# Mutating a nanobody against a leucine-rich repeat protein

The target is a leucine-rich repeat domain-containing protein from Eubacteriales.

Target sequence: MEIGQVDTIDQEAFINCKKLKRVSIQTGTVTIWDRAFSGCSALEKVEIGANVKAIKARAFQGCTSLSTLKLPDTVFEIGQSAFANCPELKQVVMPADLQTIGTGSFGKGVLFSTSFRGALSKSGI

Starting nanobody, numbered sequentially along the chain: QVQLQESGGGLVQAGGSLRLSCAASGSISDFEFLGWYRQAPGKQRELVAAILGNGLLIYANSVKGRFTISRDNAANTVYLQMNSLKPEDTAVYYCNVQLEVDDDYDEQYWGQGTQVTVSS

Folding the sequences together gives this model.
Amino acid sequence: MEIGQVDTIDQEAFINCKKLKRVSIQTGTVTIWDRAFSGCSALEKVEIGANVKAIKARAFQGCTSLSTLKLPDTVFEIGQSAFANCPELKQVVMPADLQTIGTGSFGKGVLFSTSFRGALSKSGI
Amino acid sequence: QVQLQESGGGLVQAGGSLRLSCAASGSISDFEFLGWYRQAPGKQRELVAAILGNGLLIYANSVKGRFTISRDNAANTVYLQMNSLKPEDTAVYYCNVQLEVDDDYDEQYWGQGTQVTVSS
Repeated sequence: MEIGQVDTIDQEAFINCKKLKRVSIQTGTVTIWDRAFSGCSALEKVEIGANVKAIKARAFQGCTSLSTLKLPDTVFEIGQSAFANCPELKQVVMPADLQTIGTGSFGKGVLFSTSFRGALSKSGI
Repeated sequence: QVQLQESGGGLVQAGGSLRLSCAASGSISDFEFLGWYRQAPGKQRELVAAILGNGLLIYANSVKGRFTISRDNAANTVYLQMNSLKPEDTAVYYCNVQLEVDDDYDEQYWGQGTQVTVSS
């Protein structure tokens, strides 16, 4: 499936699409909203377009077959639980300009997501 | 309580390699997060690489393809293999371990840091 010529992929737009195996999000999309691909359990590969800036809460939660993910450097926000329960993901390279990472963005409420920027500051310690 | 001790830092020429080690005084087998951060003078501390409790490897964009994080559970040790080092990699490197104490609470531990200096 190719998704292009839209500013956003709206909340729950493809929630529980269990037959969806591959998605290509083309130029034009800026935001992937809450739970947009939540429960896409057959989804193996996502190509995220170079204009995407935000991946919101639970956007790919429960994509249990997702093994191929490249985060474009335009992404500066990854929401809470965005890639939770994606057991086939083995490696992720963080976007160069990432500013916000929500709790449990890659599962288990990993604290690195909430402390990626703010809690790691040496100022005031 | 877990204490972390980093080692393996030093002075190296650009293009060289170093291997950092972080030895834990207690078991880290139930970790939520094992990672390396670095801080250069005048800059914010930044994530370099991590292993999450589910086995996912995370790398900063700036070190992709050059650095490799690994661990040895039997030795309670986390490693950072740093290849193709650049002057921009000069920083104090810190080990961080986060353990789940119960379902709703994690404890976070930091080492004292080890200096890595990469000369031109």

Every verdict on binding comes from a predicted interface score, and the structures too are computed rather than measured.

1. L56I+L57V changes the binder's CDR2, where L56 rests against target L89, K90, Q91, V92 and F106, while L57 touches target Q91 and forms backbone hydrogen bonds with K90 and V92. The variant scores below the starting design, which remains the incumbent. The backbone bonds survive, but V57 loses target Q91 and I56 keeps only L89 and F106. Side chains that branch close to the backbone probably fill this surface less well.

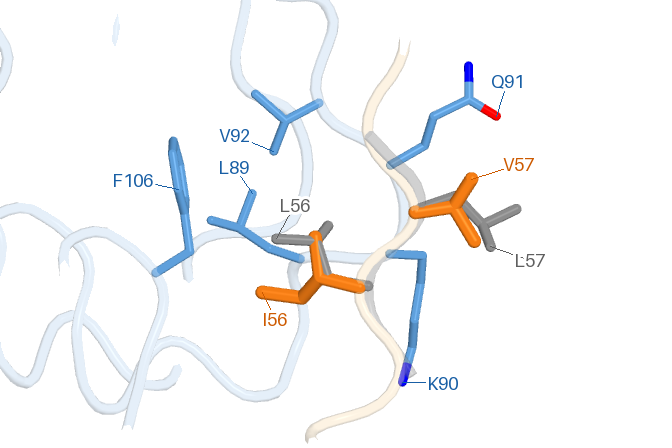
L56I+L57V beside target L89 to V92 and F106, with old side chains gray, new ones orange and target residues blue. These views use one predicted model apiece and draw its polar contacts as dashes; the description keeps to bonds found in a majority of the models.

2. F33A+L56K shrinks a CDR1 ring that grazes target V110 and puts a charge in place of the leucine lying against target L89 to V92 and F106. The pair is predicted to be very harmful. The model finds no reliable placement for the binder, perhaps because lysine is costly to bury among nonpolar residues, though the missing ring may also matter.

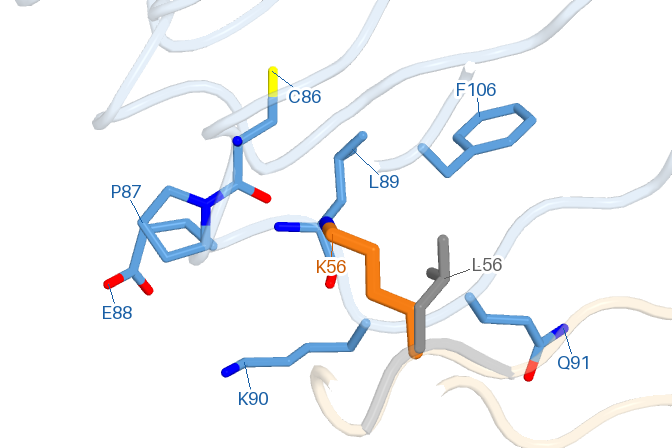
L56K laid onto the incumbent's pose, near target C86 to Q91 and F106.

3. F33G+L56A trims the same two residues, which meet target V110 and the patch around L89 and F106. This design scores far below the incumbent. A56 reaches only target K90, G33 just brushes target G109, and the binder shifts, separating its I58 from target M94. The loss of hydrophobic bulk is a likely cause.

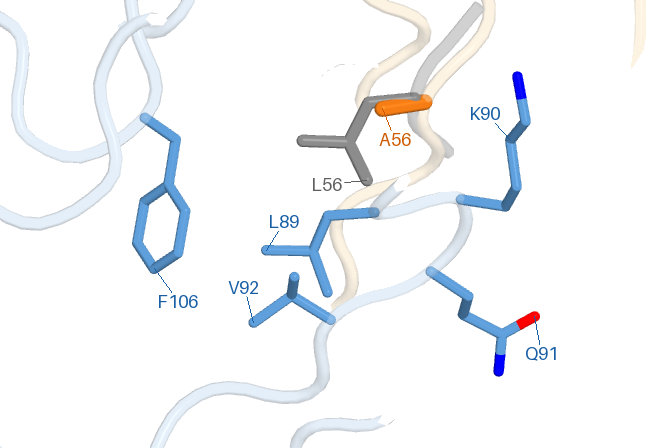
L56A with target L89 to V92 and F106.

4. S29A+D106E alters a CDR1 and a CDR3 residue, neither in steady contact with the target. The change is expected to help, and the variant becomes the incumbent. A29 stays out of contact, E106 lightly touches target K108, G109 and V110, and binder Y37 gains a hydrogen bond to the backbone of target S113. Glutamate's extra length may bring its charge nearer the target lysine, but neither mutation is tested alone.

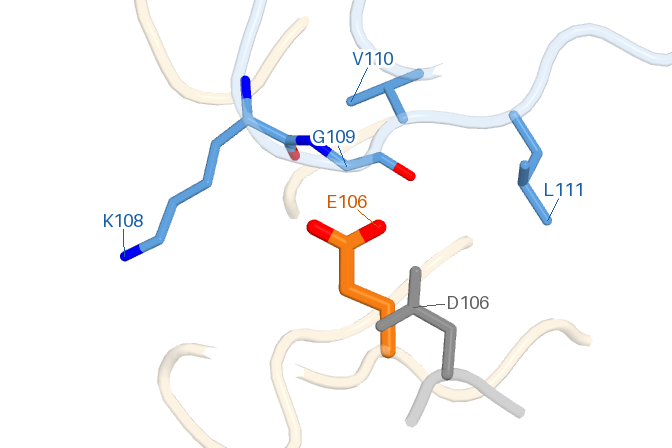
Binder D106E with target K108 to L111.

5. L34E+G53Y also replaces two residues without lasting target contacts. By the model, the result is more likely to bind, and both mutations are carried forward. E34 makes no steady contact, whereas Y53 lies against target G107, K108 and V110. A ring covering loop surface that glycine could not reach plausibly outweighs the contacts lost with target Q91 and V92, although E34 may contribute indirectly.

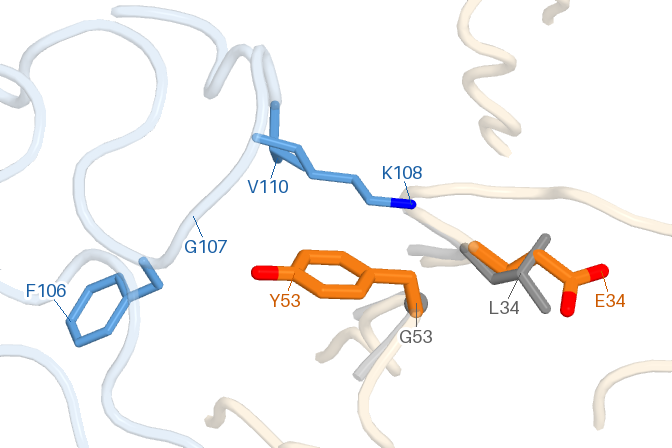
G53Y+L34E with target F106, G107, K108 and V110.

6. F31L+E100F changes binder F31, which has no steady partner, and E100, which skims target K108. The pair is expected to hurt. L31 remains unengaged and F100 settles against target K108 and G109, but binder Y37 and I58 lose their packing with target S113 and F112, respectively. The new contact may not repay those losses or the removal of an acid near a lysine.

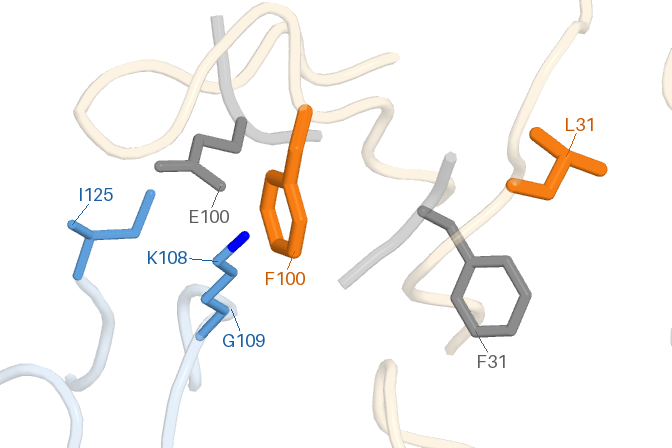
E100F+F31L with target K108, G109 and I125.

7. Q98K+D102G+D104R makes CDR3 more positive. Binder Q98 touches target L111 and hydrogen-bonds to its backbone, while the aspartates have no steady contacts. The variant is far inferior by the score. The binder moves, K98 has no stable partner, and R104 only grazes target L111. The lost bond or the large swing in charge could be responsible.

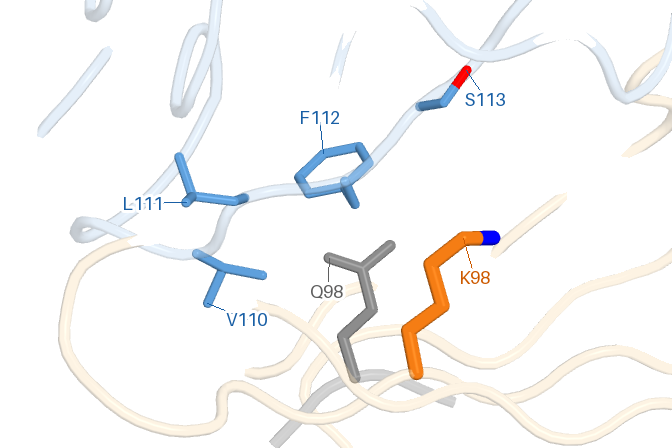
Q98K with target V110 to S113.

8. Y59R+Y109L replaces two binder tyrosines: Y59 leans on target Q91 and pairs with the backbone of V92 and M94, while Y109 has no steady contact. The design scores below the incumbent. R59 keeps the pairing and even hydrogen-bonds to target Q91, and L109 remains unengaged, so the contacts do not readily explain the drop.

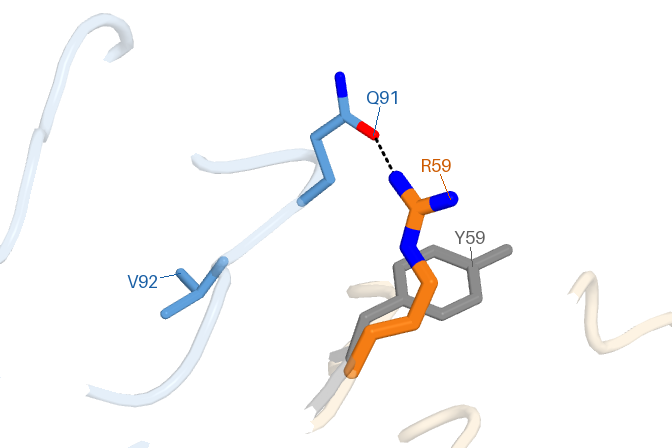
Y59R with target Q91 and V92.

9. L56R+Y109P changes the leucine touching target L89, K90, Q91 and F106, along with the noncontacting binder Y109. By the model, binding becomes much less likely, and no dependable pose emerges. As in step 2, a charge at binder position 56 probably suits the patch poorly, and proline may also distort CDR3.

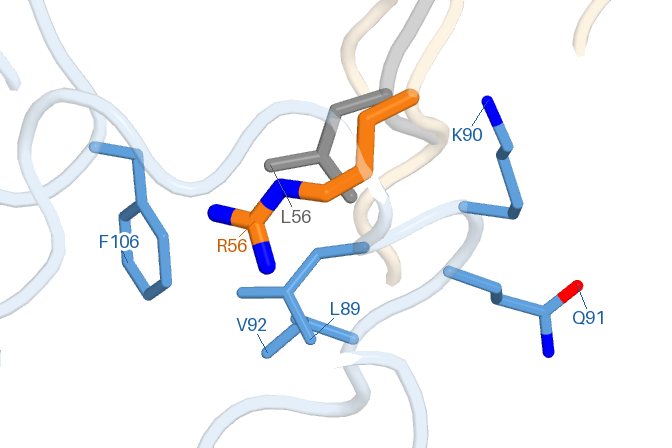
L56R laid onto the incumbent's pose, with target L89 to V92 and F106.

10. Y59L+Q98K+Q108D alters the tyrosine beside target Q91, the glutamine bonded to target L111, and another glutamine that brushes L111. The combination scores above the incumbent and replaces it. L59 preserves the tyrosine's contacts, K98 meets target F112, and D108 lightly touches target K122. Binder Y37 and Q44 also gain contact with target F116, so a broader interface may explain the gain. Q98K was also part of step 7, which shows why a group's outcome cannot be assigned to one member.

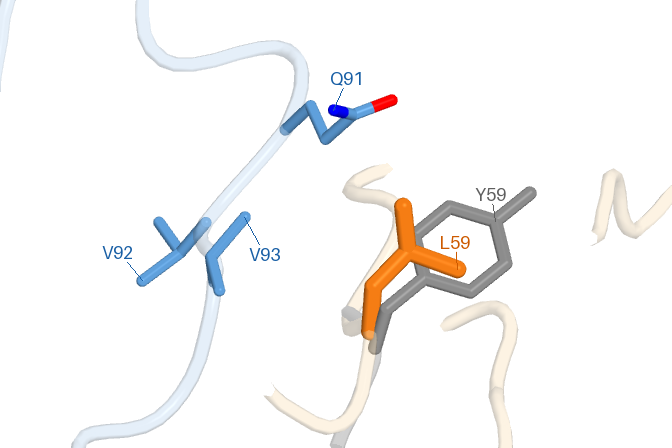
Y59L with target Q91, V92 and V93.

11. F33I+E100L replaces binder F33, now seated against target V110 and F112, and E100, at the edge of target K108. The pair is predicted to be strongly harmful. The pose shifts, I33 meets target L111 instead, L100 has no steady contact, and binder Y37 loses its bond to target S113. The aromatic ring may help keep this target loop aligned.

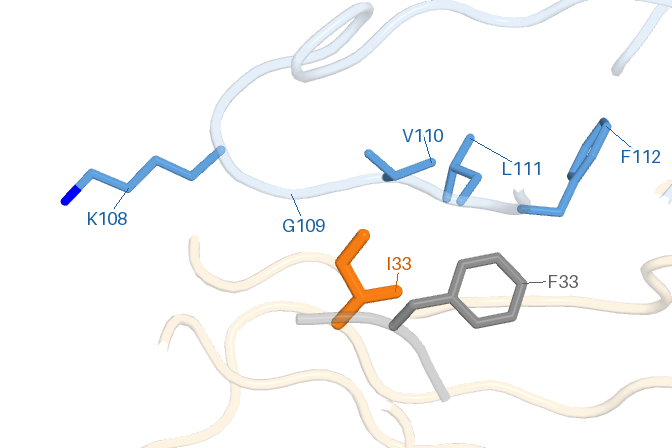
F33I with target K108 to F112.

12. L52P+L56Y changes two leucines that both touch target F106, with L56 also spanning target L89 to V92. The variant scores far below the incumbent and cannot be placed with confidence. Proline may disturb the CDR2 backbone, and tyrosine may be too large for the space leucine fills.

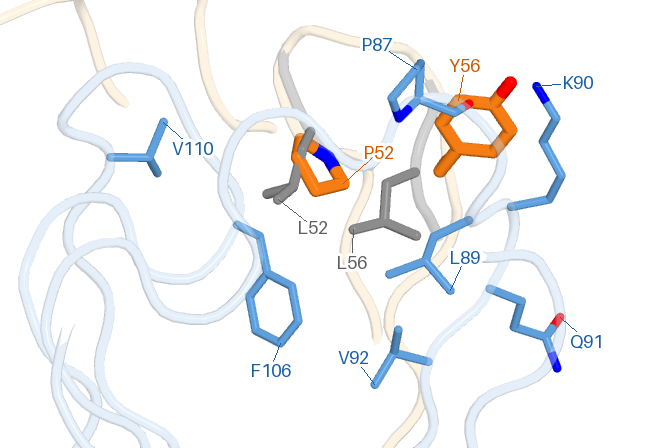
L56Y+L52P laid onto the incumbent's pose, near target L89 to V92, F106 and V110.

13. E32T+F33V shortens neighbors in CDR1, where E32 contacts target K108 and V110 and F33 contacts V110 and F112. The result is inferior by the score. T32 retains only target K108, V33 moves to G109 and L111, and in the shifted pose binder Y37 and Q44 leave target F116. This resembles step 11 and again suggests that the ring helps set the pose.

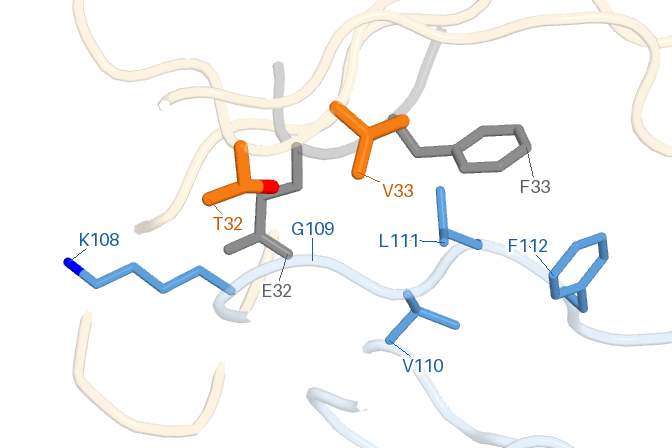
F33V+E32T with target K108 to F112.

14. F33L+L59I makes conservative swaps at the ring touching target V110 and F112 and the leucine beside target Q91. These are predicted to be harmful. Both new residues keep the old contacts, yet binder R45 and L47 lose their backbone bonds to target F116 and T114, respectively. Small differences in shape may be passed on to the framework.

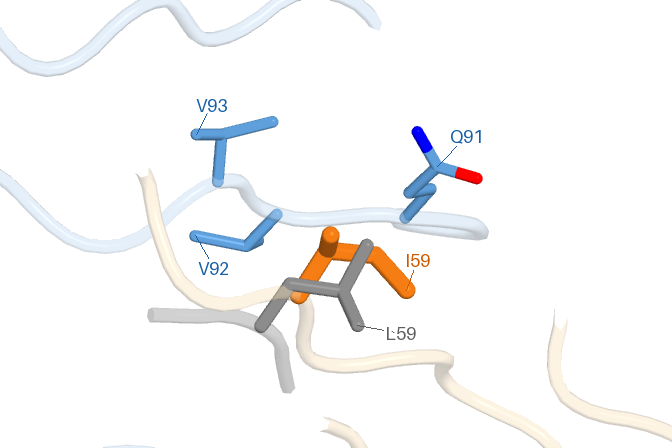
L59I with target Q91, V92 and V93.

15. Y53E+L59F changes binder Y53, which covers target G107, K108 and V110 and hydrogen-bonds to the K108 backbone, and L59, next to target Q91. The model rates this design less likely to bind. F59 keeps the leucine's contacts, but E53 only skims target K108. An opposite charge near that lysine seems a poor substitute for the ring's broad coverage.

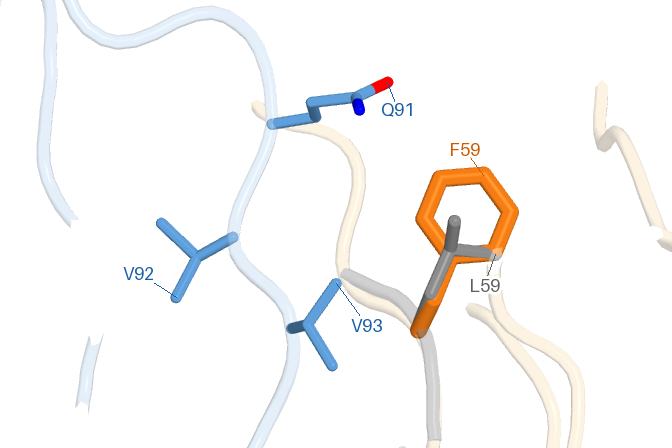
L59F with target Q91, V92 and V93.

16. L52Y+G55Q+E106Y enlarges three binder residues: L52 sits against target F106, G55 grazes target K90, and E106 grazes target L111. The trio is expected to hurt considerably. Both tyrosines add packing and hydrogen bonds along the target loop from F106 to F112, while Q55 brushes target P87 and K90. Binder I58 loses target F106 and Y53 loses G107, which might reflect crowding, but the contacts do not explain so large a fall.

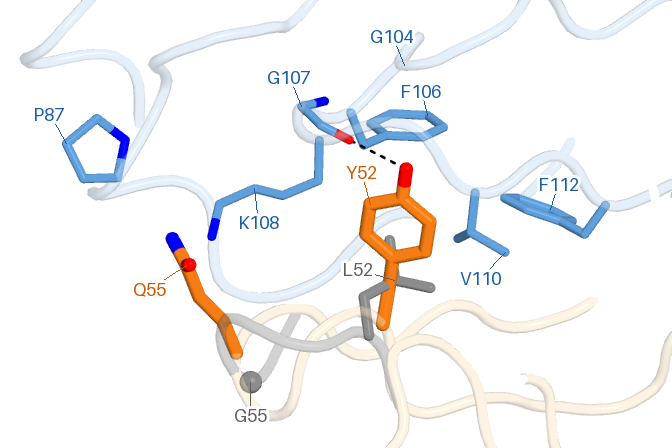
L52Y+G55Q with target residues including P87, K90, F106, V110 and F112.

17. Y53H+L57A replaces the tyrosine on target G107, K108 and V110 and the leucine that touches Q91 while pairing with K90 and V92. The variant is markedly inferior by the score. A57 keeps those contacts, but H53 has no steady partner, and binder Q44 and R45 lose their packing against target F116. As in step 15, losing the tyrosine is a plausible cause.

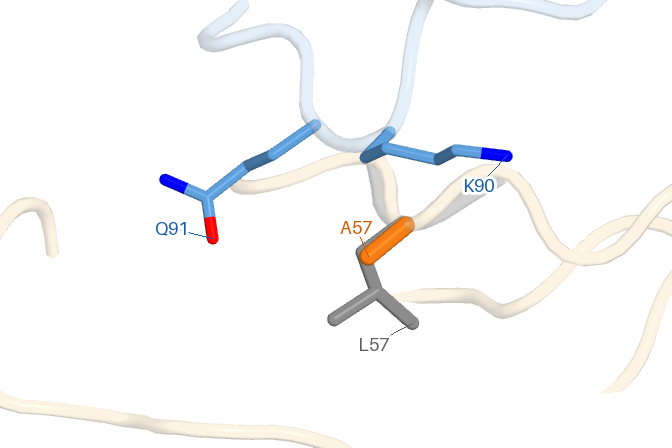
L57A with target K90 and Q91.

18. F33L+N54F+L57D changes the ring on target V110 and F112, an asparagine just reaching target F106, and the leucine paired with target K90 and V92. It scores far below the incumbent, and the model settles on no trustworthy pose. Aspartate is a poor strand former and may upset the pairing, although any of the three mutations could contribute.

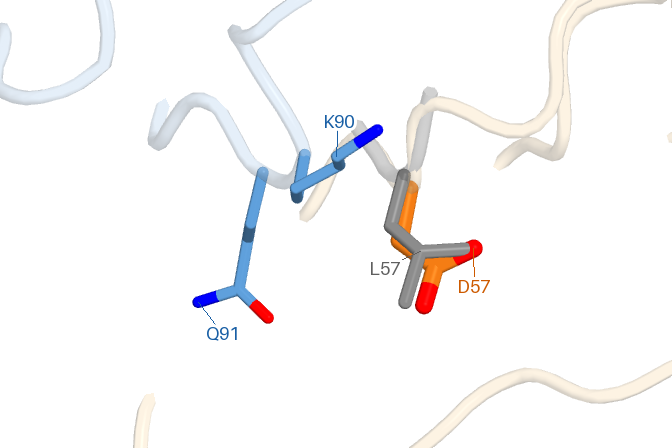
L57D laid onto the incumbent's pose, with target K90 and Q91.

The best design is the incumbent from step 10, carrying S29A+L34E+G53Y+Y59L+Q98K+D106E+Q108D. It scores far above the starting nanobody, and its interface is predicted with confidence.

Final sequence: QVQLQESGGGLVQAGGSLRLSCAASGSIADFEFEGWYRQAPGKQRELVAAILYNGLLILANSVKGRFTISRDNAANTVYLQMNSLKPEDTAVYYCNVKLEVDDDYEEDYWGQGTQVTVSS

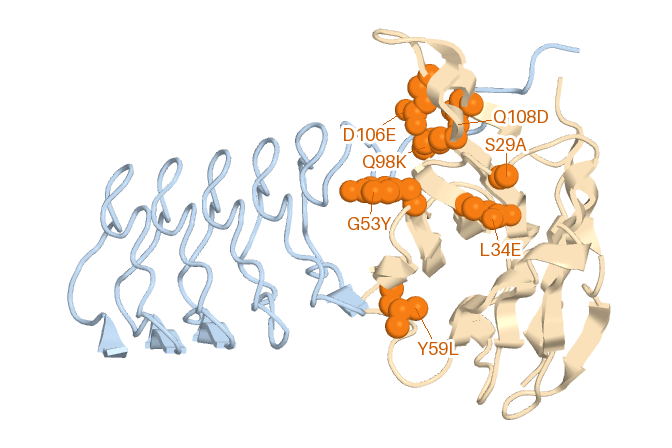
The final complex, with the target pale blue, the binder pale orange and side chains that differ from the start as orange spheres.

The predictions favor a binder that pairs backbones with this target in two places: binder positions 57 and 59 with target K90, V92 and M94, and framework positions 45 and 47 with target F116 and T114. Around the first pairing they favor leucines at 52, 56, 57 and 59, with I58 reaching target M94, F106 and F112. Against the target loop from G107 to F112 they favor phenylalanine at 33 and tyrosine at 53, flanked by E32 and K98. Binder Y37, Q44 and W110 complete the interface around target F116.

Because every mutation was tested in company, the warnings are inferences. The predictions disfavor charge or a different shape at binder position 56, smaller side chains at 33 and 53, and added bulk at 52, 55 and 106 together. They favor preserving the fit of the leucines and aromatic rings over adding contacts that displace existing ones.